How can a small protein hold on to a surface that offers both open strand edges and greasy side chains? The edges call for backbone hydrogen bonds, while the nonpolar surface between them calls for partners of matching shape. The target that poses this problem is an L,D-TPase catalytic domain-containing protein from Paenibacillaceae. All structures here are computed, so every effect on binding is a prediction, not a measurement.

Target: MKTYTVAVGNPSTPTPVGEYKVVYKGKNWGPSFGPRWLGLNVPWGTYGIHGTNKPYSIGQHQSHGCIRMHNNDVIELFEMIPLGTKVTIYGHVLGDQYQDPRDLAEGNVGGDVQLIQSRLKSAGYFKGISNGKFRSDTTEAVKQFQRDHHLVQNGVVSIKVYEELGLME

Starting binder: QRRRRPRYRIRLEPPPDEGPDVEIFMYGGPGHAGYISPDSTIEELEDYAEFVRNFLRNPEPMPEEYRRLLEEQLRELEEELRRRRQ

This is the structural model for those sequences.
């Protein structure tokens, strides 16, 4: 087993916790991406593991959901990791442990949406793909869950819905 | 215990006999997880869209499945930008 450690700048932002695959491997993707790119099949955002031509930027805030590594590390990783590699991202999907998770409604995207979709699917309410995109099928699943649990039937995942899904204490 | 705890752990598991398992420990977040949210500004959405356009403009071949994923993400992003500009 090979291990890498990286530091990135915004720990409060939800990350795509879940299971994915390496579906693309690219070289020389231009200055910003460094010498290598490993693309993941995250459905709600462009996500990958890549290098940089600005090594001083590792650990700074980014507006994109990318994992930035030193170029020597990503070159080594690229040589070890074939297409089809299973990628499991573990972490706290609901964000900052010191604050309530955000309300989720139609139009939201992210790992938190994917988590509630998976919990609603396990409970028999959501029939779609747990893709992290809160669309009308997720809204209807939440409304049916709310009805059965005697909650306000508004299709919004608020604190009480999180609690009833077992995602909060 | 609270010191040096990684926020995220990423495990890469190649198919059998096709490479070693790898772990990446991250002491911070990768940034904004979603590229479309109620809290995103128009400027942030424009940055996301340009990022995806640069990917699609790269002359290097990419698998059709991955290209379709990026194209879908760009279409959704452009639709959201149009809605917000009305």
């Amino acid at each position: 087993m090979k291990t890498y450690t990286v530091a990135v700048g915004n720990p409060s932002t939800p990350t795509p916790v879940g299971e994915y695959k390496v579906v693309y491997k690219g070289k020389n993707w231009g200055p910003s991406f460094g010498p290598r790119w490993l693309g993941l099949n995250v459905p709600w955002g462009t996500y990958g593991i890549h290098g940089t031509n600005k090594p001083y930027s590792i650990g700074q805030h980014q507006s994109h959901g990318c994992i930035r590594m030193h170029n020597n590390d990503v070159i080594e990783l690229f040589e070890m990791i074939p297409l089809g590699t299973k990628v499991t991202i573990y972490g706290h999907v609901l964000g900052d442990q010191y604050q309530d998770p955000r309300d989720l409604a139609e139009g939201n995207v992210g790992g938190d949406v994917q988590l509630i979709q998976s919990r609603l699917k396990s409970a028999g309410y959501f029939k779609g793909i747990s893709n992290g995109k809160f669309r009308s099928d997720t809204t209807e699943a939440v409304k049916q869950f709310q009805r059965d649990h005697h909650l306000v039937q508004n299709g919004v995942v608020s604190i009480k819905v999180y609690e009833e899904l077992g995602l909060m204490e | 215990q609270r010191r040096r705890r990684p926020r995220y752990r990423i495990r890469l598991e190649p198919p059998p006999d096709e490479g070693p398992d790898v772990e990446i420990f991250m002491y911070g977040g990768p940034g904004h997880a979603g590229y479309i949210s109620p809290d995103s500004t128009i400027e942030e959405l424009e940055d996301y869209a340009e990022f995806v356009r640069n990917f699609l403009r790269n002359p290097e071949p990419m698998p059709e499945e991955y290209r379709r994923l990026l194209e879908e993400q760009l279409r959704e992003l452009e639709e959201e930008l149009r809605r917000r500009r009305q």

The 86-residue binder pairs one strand with target Lys86, Thr88 and Tyr90, and another with target Lys2, Tyr4 and Val6. Its helices cover a patch around target Tyr24, Trp29 and Trp37. Each trial makes one or more swaps in the incumbent, the best design so far.

The first trial is F55L, in the binder's first helix, where Phe55 rests against target Trp29, Trp37 and Thr46. Predicted binding is stronger, and the variant becomes the incumbent. Leu55 keeps both tryptophans and exchanges Thr46 for target Tyr24, to which binder Asn58 now hydrogen-bonds. A smaller aliphatic side chain may settle more easily among these rings, although some packing is lost elsewhere.

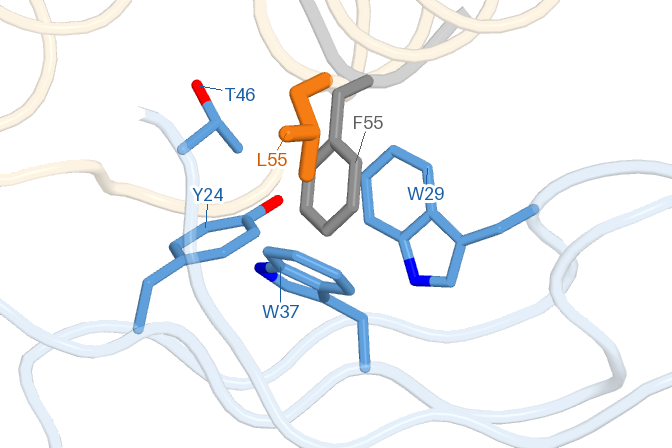
F55L beside target Tyr24, Trp29, Trp37 and Thr46, with the old side chain gray, the new one orange and target residues blue. The close-ups each come from a single predicted structure, whose polar contacts are dashed; the discussion ignores those that don't recur across predictions.

G34Y replaces a loop glycine that has no steady contact with the target. Predicted binding is about the same, so the incumbent stays. Tyr34 pairs its backbone with target Thr46, and the nearby loop gains hydrogen bonds, but binder Tyr8, Leu69 and Leu70 lose packing. The gains and losses may cancel.

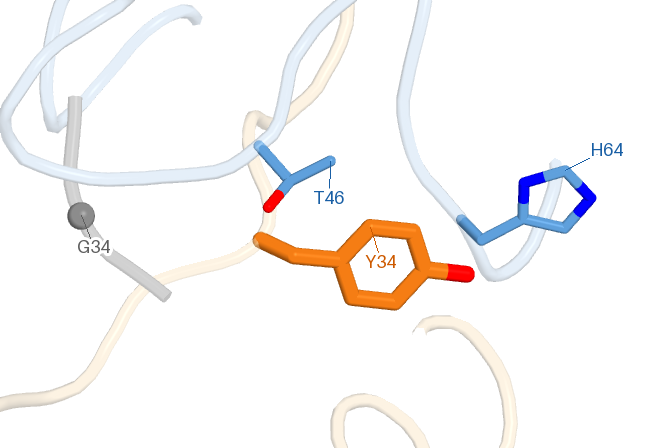
G34Y with target Thr46 and His64.

L12Q/V22W alters both strands. Binder Leu12 lies against target Ile81 and Val87, and binder Val22 against target Lys2, Tyr4 and Leu77. This variant is expected to be a far weaker binder. No reliable bound arrangement emerges. A polar amide on a greasy surface or an oversized indole could each be responsible.

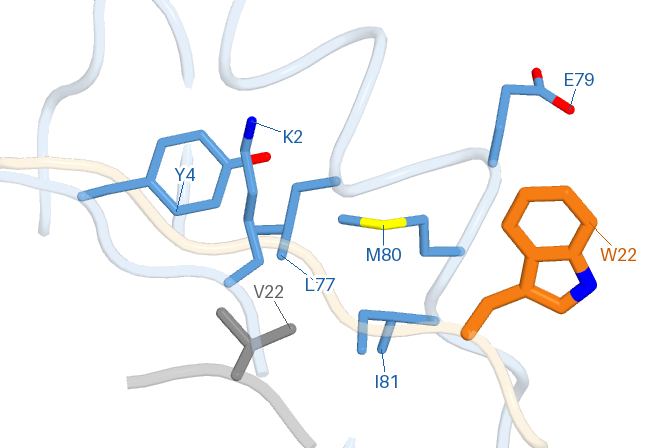
V22W near target Lys2, Tyr4, Leu77 and Ile81.

E18S shortens a loop residue that only grazes target Met80 and Pro82. Predicted binding hardly moves, and the swap is dropped. Serine is just as peripheral, which suggests that the glutamate contributes little.

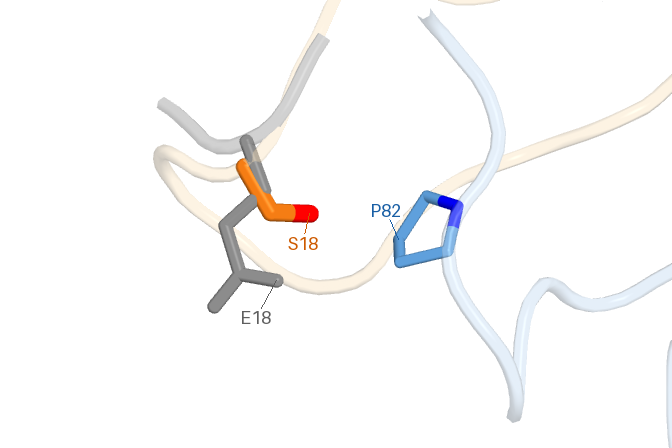
E18S near target Pro82.

E13Q removes a charge from the first strand, where Glu13 pairs its backbone with target Lys86. The incumbent stays, with no real difference in predicted binding. Glutamine keeps the same pairing, which needs no side-chain charge.

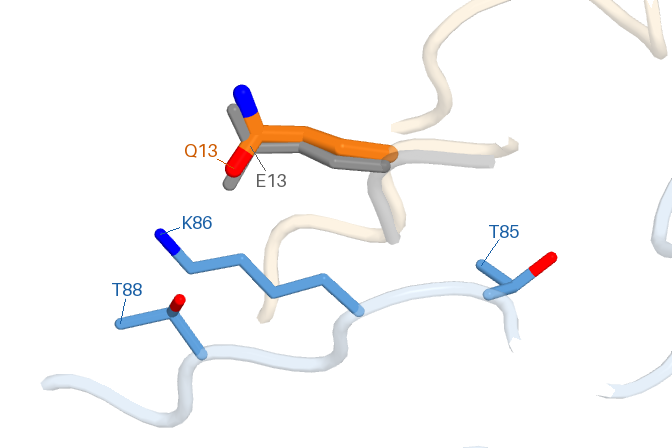
E13Q with target Thr85, Lys86 and Thr88.

V22L lengthens the valine seated on target Lys2, Tyr4 and Leu77. Predicted binding is weaker. Leucine leaves those partners for target Ile81, while binder Asp21 loses its backbone bond to target Lys2. Valine's compact, beta-branched shape probably suits this strand better, even though both residues are nonpolar.

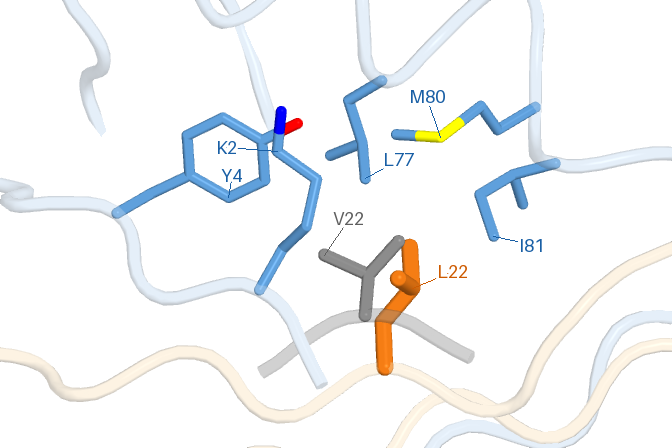
V22L among target Lys2, Tyr4, Leu77, Met80 and Ile81.

P15T changes a loop proline that brushes target Pro82 and Thr85. The result is expected to be a much weaker binder. The model cannot place it with confidence, and such light contacts do not explain why. Proline's ring may hold the loop in a useful shape.

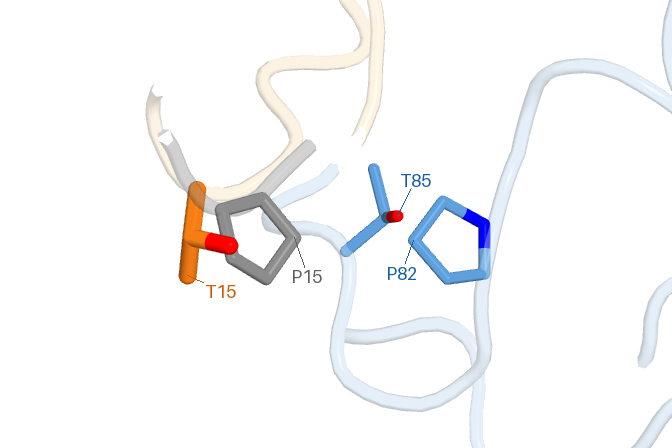
P15T near target Pro82 and Thr85.

P30F/P63L replaces two loop prolines. Binder Pro30 makes only glancing contact with target Val8 and Asn10, as binder Pro63 does with target Val23. Predicted binding is far stronger, and both swaps enter the incumbent. Phe30 nestles among target Pro16, Tyr47, Ile67 and Ile89. Leu63 lies against target Val23 and Leu83 and pairs its backbone with Val23; unlike proline, leucine has a backbone NH to donate. Both swaps plausibly bury more nonpolar surface, but their shares of the gain cannot be separated.

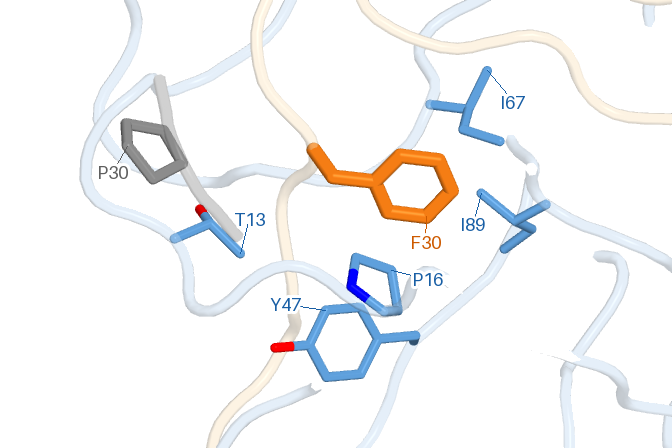
P30F among target Thr13, Pro16, Tyr47, Ile67 and Ile89.

V22S/Y27H changes the valine on target Lys2, Tyr4 and Leu77, along with a loop tyrosine that covers target Thr5 and pairs its backbone with target Val6. The pair weakens predicted binding. Ser22 gives up the packing and hydrogen-bonds to the backbone of target Met1, while His27 only skims the target strand. Either loss could matter.

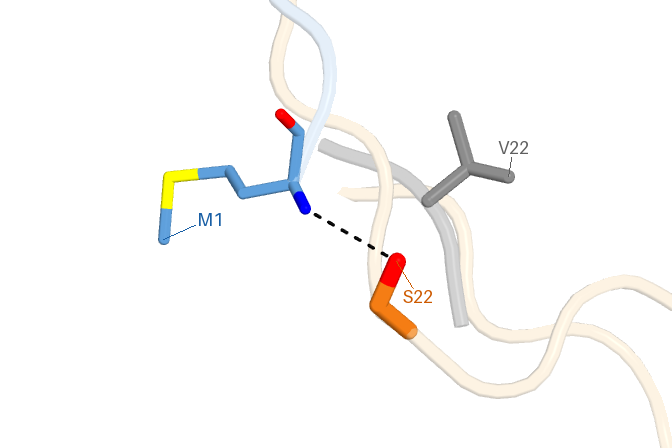
V22S beside target Met1.

G34Y is now tried in the current incumbent, where Gly34 already pairs its backbone with target Thr46. This time the variant is expected to be a stronger binder, and it takes over. Tyr34 retains the pairing and lays its ring against target His64, while binder Phe30 reaches target Cys66. Binder Ala33 shifts from target Thr46 to Tyr47. The earlier double swap may have positioned the loop so that tyrosine can help, a reason to retest neutral swaps once their surroundings change.

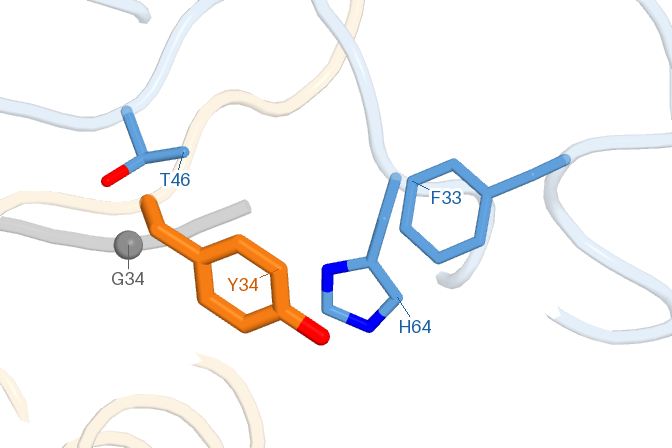
G34Y with target Phe33, Thr46 and His64.

In D21N/A33I, binder Asp21 starts out backbone-paired with target Lys2, while binder Ala33 touches target Tyr47 and has a backbone hydrogen bond to target Thr13. Predicted binding is weaker. Asn21 keeps its pairing. Ile33 spreads over target Phe33, Trp37, Thr46 and Tyr47 and pairs with Thr46, but loses the Thr13 bond. A displaced loop or the missing charge could be the cost.

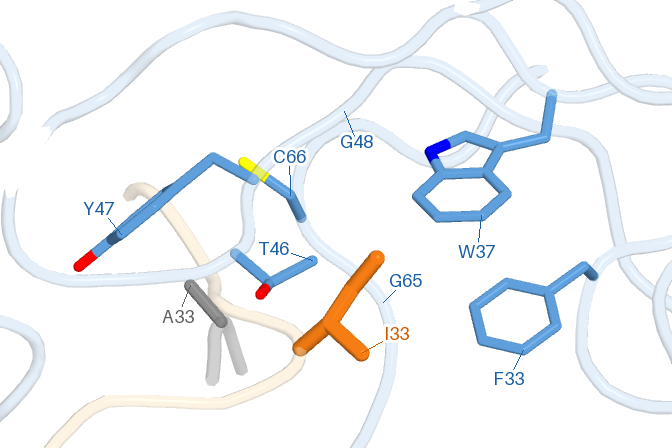
A33I among target Phe33, Trp37, Thr46 and Tyr47.

E60H acts on the loop between the binder's helices, where Glu60 lies over target Tyr24 and Gly26 and hydrogen-bonds to the backbone of target Lys27. Predicted binding falls steeply. No dependable complex is modelled, perhaps because a neutral ring cannot reproduce the carboxylate's reach and hydrogen bonding.

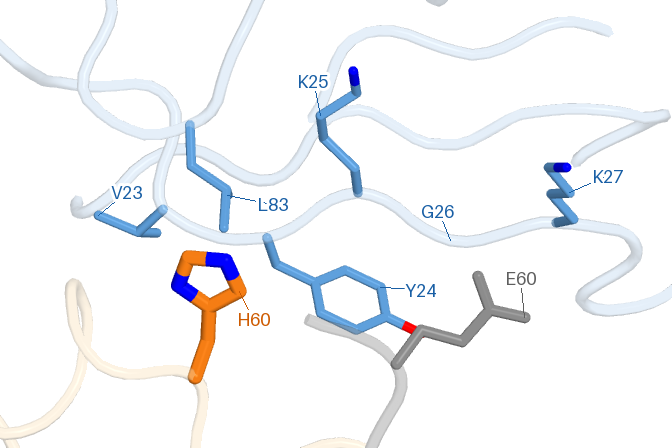
E60H near target Tyr24, Gly26 and Lys27.

L12F enlarges the leucine resting on target Ile81 and Val87. The variant is expected to be a weaker binder. Phenylalanine keeps those partners and adds target Val22, Ile49, Leu77 and Thr85, so the contacts alone do not explain the decline. The rigid ring may crowd a space that leucine fills comfortably.

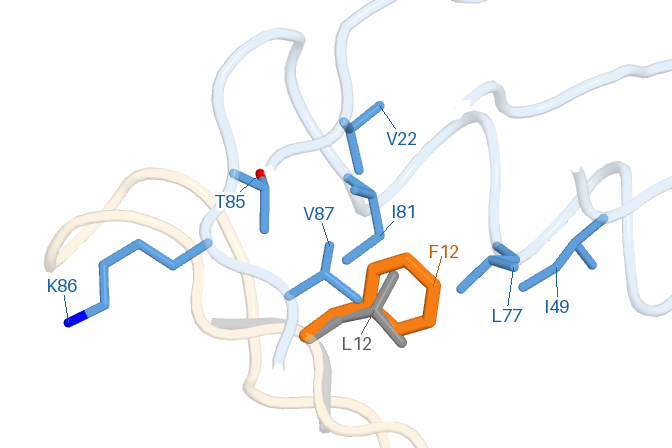
L12F among target Val22, Ile49, Leu77, Ile81, Thr85 and Val87.

G31M adds a side chain to a loop glycine whose backbone hydrogen-bonds with target Thr13 and Cys66. Here predicted binding is weaker. Methionine packs against target Tyr47 and Ile67, but those hydrogen bonds disappear and binder Ile10 loses contact with target Ile67. Glycine probably allows a close backbone approach that the longer residue obstructs.

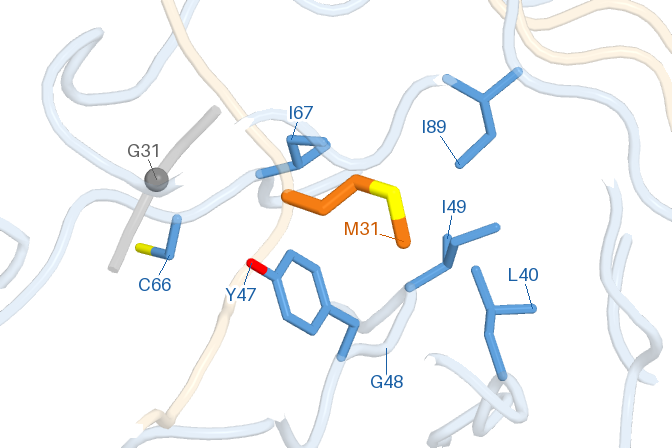
G31M with target Tyr47, Cys66, Ile67 and Ile89.

E18K reverses the charge at the loop position skirting target Met80 and Pro82. Predicted binding is essentially unchanged, and the incumbent stands. Lysine also stays at the fringe; together with the serine result, this suggests that charge matters little here.

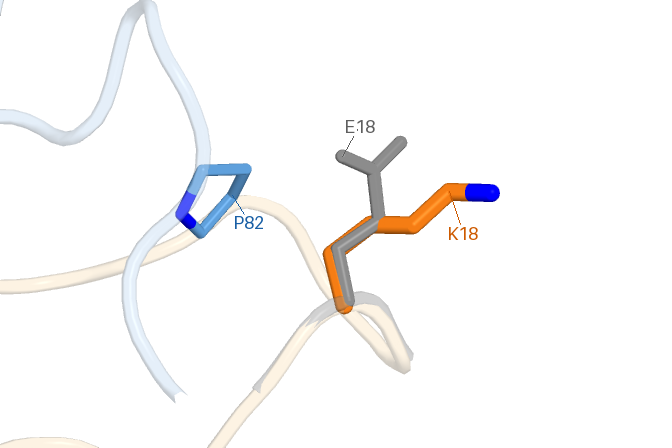
E18K near target Pro82.

L12T/G28M replaces the leucine on target Ile81 and Val87 and a loop glycine lying loosely beside target Val6, Ala7 and Val8. A far weaker binder is expected. Its placement on the target is uncertain. Threonine may underfill the leucine's site, or methionine may disturb the loop.

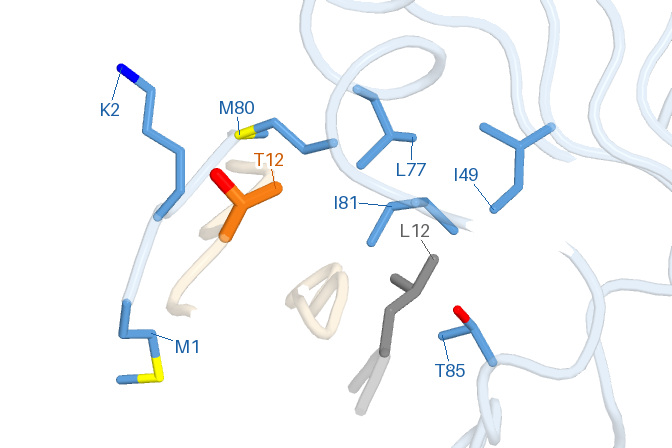
L12T near target Ile49, Leu77, Ile81 and Thr85.

L12K puts a charge in place of that same leucine, the partner of target Ile81 and Val87. Predicted binding is much weaker. No convincing bound structure results, consistent with the cost of stripping water from an ammonium group in a nonpolar site.

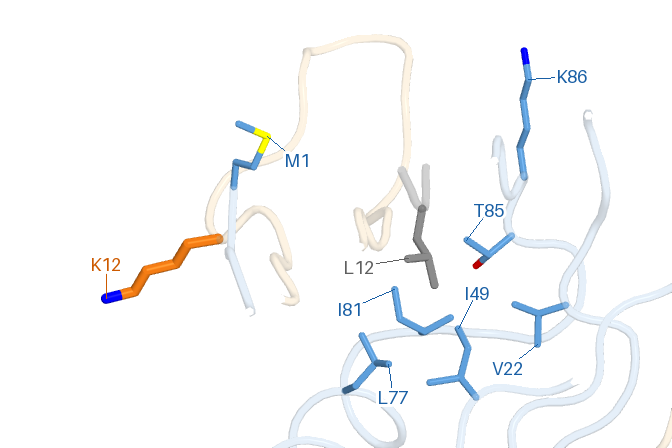
L12K near target Val22, Ile49, Leu77 and Ile81.

The best design overall carries P30F/G34Y/F55L/P63L. Its interface is modelled with confidence, and it is expected to be a far stronger binder than the starting design.

Final binder: QRRRRPRYRIRLEPPPDEGPDVEIFMYGGFGHAYYISPDSTIEELEDYAEFVRNLLRNPEPMLEEYRRLLEEQLRELEEELRRRRQ

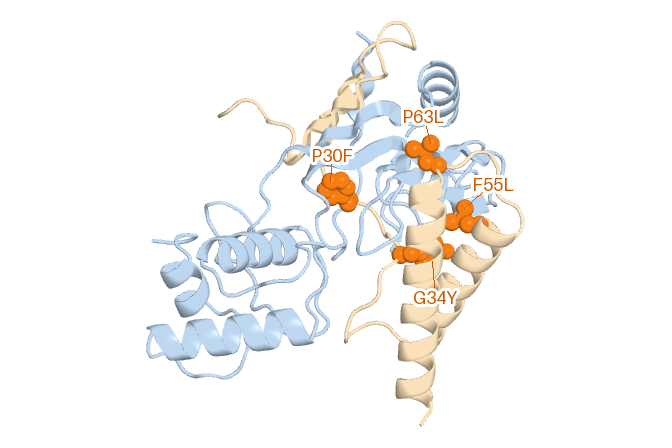
The whole final complex, with the target pale blue, the binder pale orange and the side chains that differ from the start as orange spheres.

The predictions favor a binder that pairs with both target strand edges and fits the surface between them closely. Binder position 12 does best with leucine against target Ile81 and Val87, and position 22 with valine against target Tyr4 and Leu77. Every variant that makes either one larger or more polar has weaker predicted binding.

In the loop after the second strand, the favored combination is binder Phe30 against target Pro16, Ile67 and Ile89, Gly31 close to the target backbone, and Tyr34 on target His64. Around target Val23, Tyr24 and Trp29, the models favor binder Leu55 and Leu63, with Glu60 reaching the target backbone. The support for Phe30 and Leu63 applies to them as a pair.

Binder position 18 tolerates either charge or none, and position 13 accepts an amide. The predictions argue against replacing binder Pro15 despite its light contact, against putting a charge at position 12, and against gaining side-chain packing at the expense of the loop's backbone hydrogen bonds.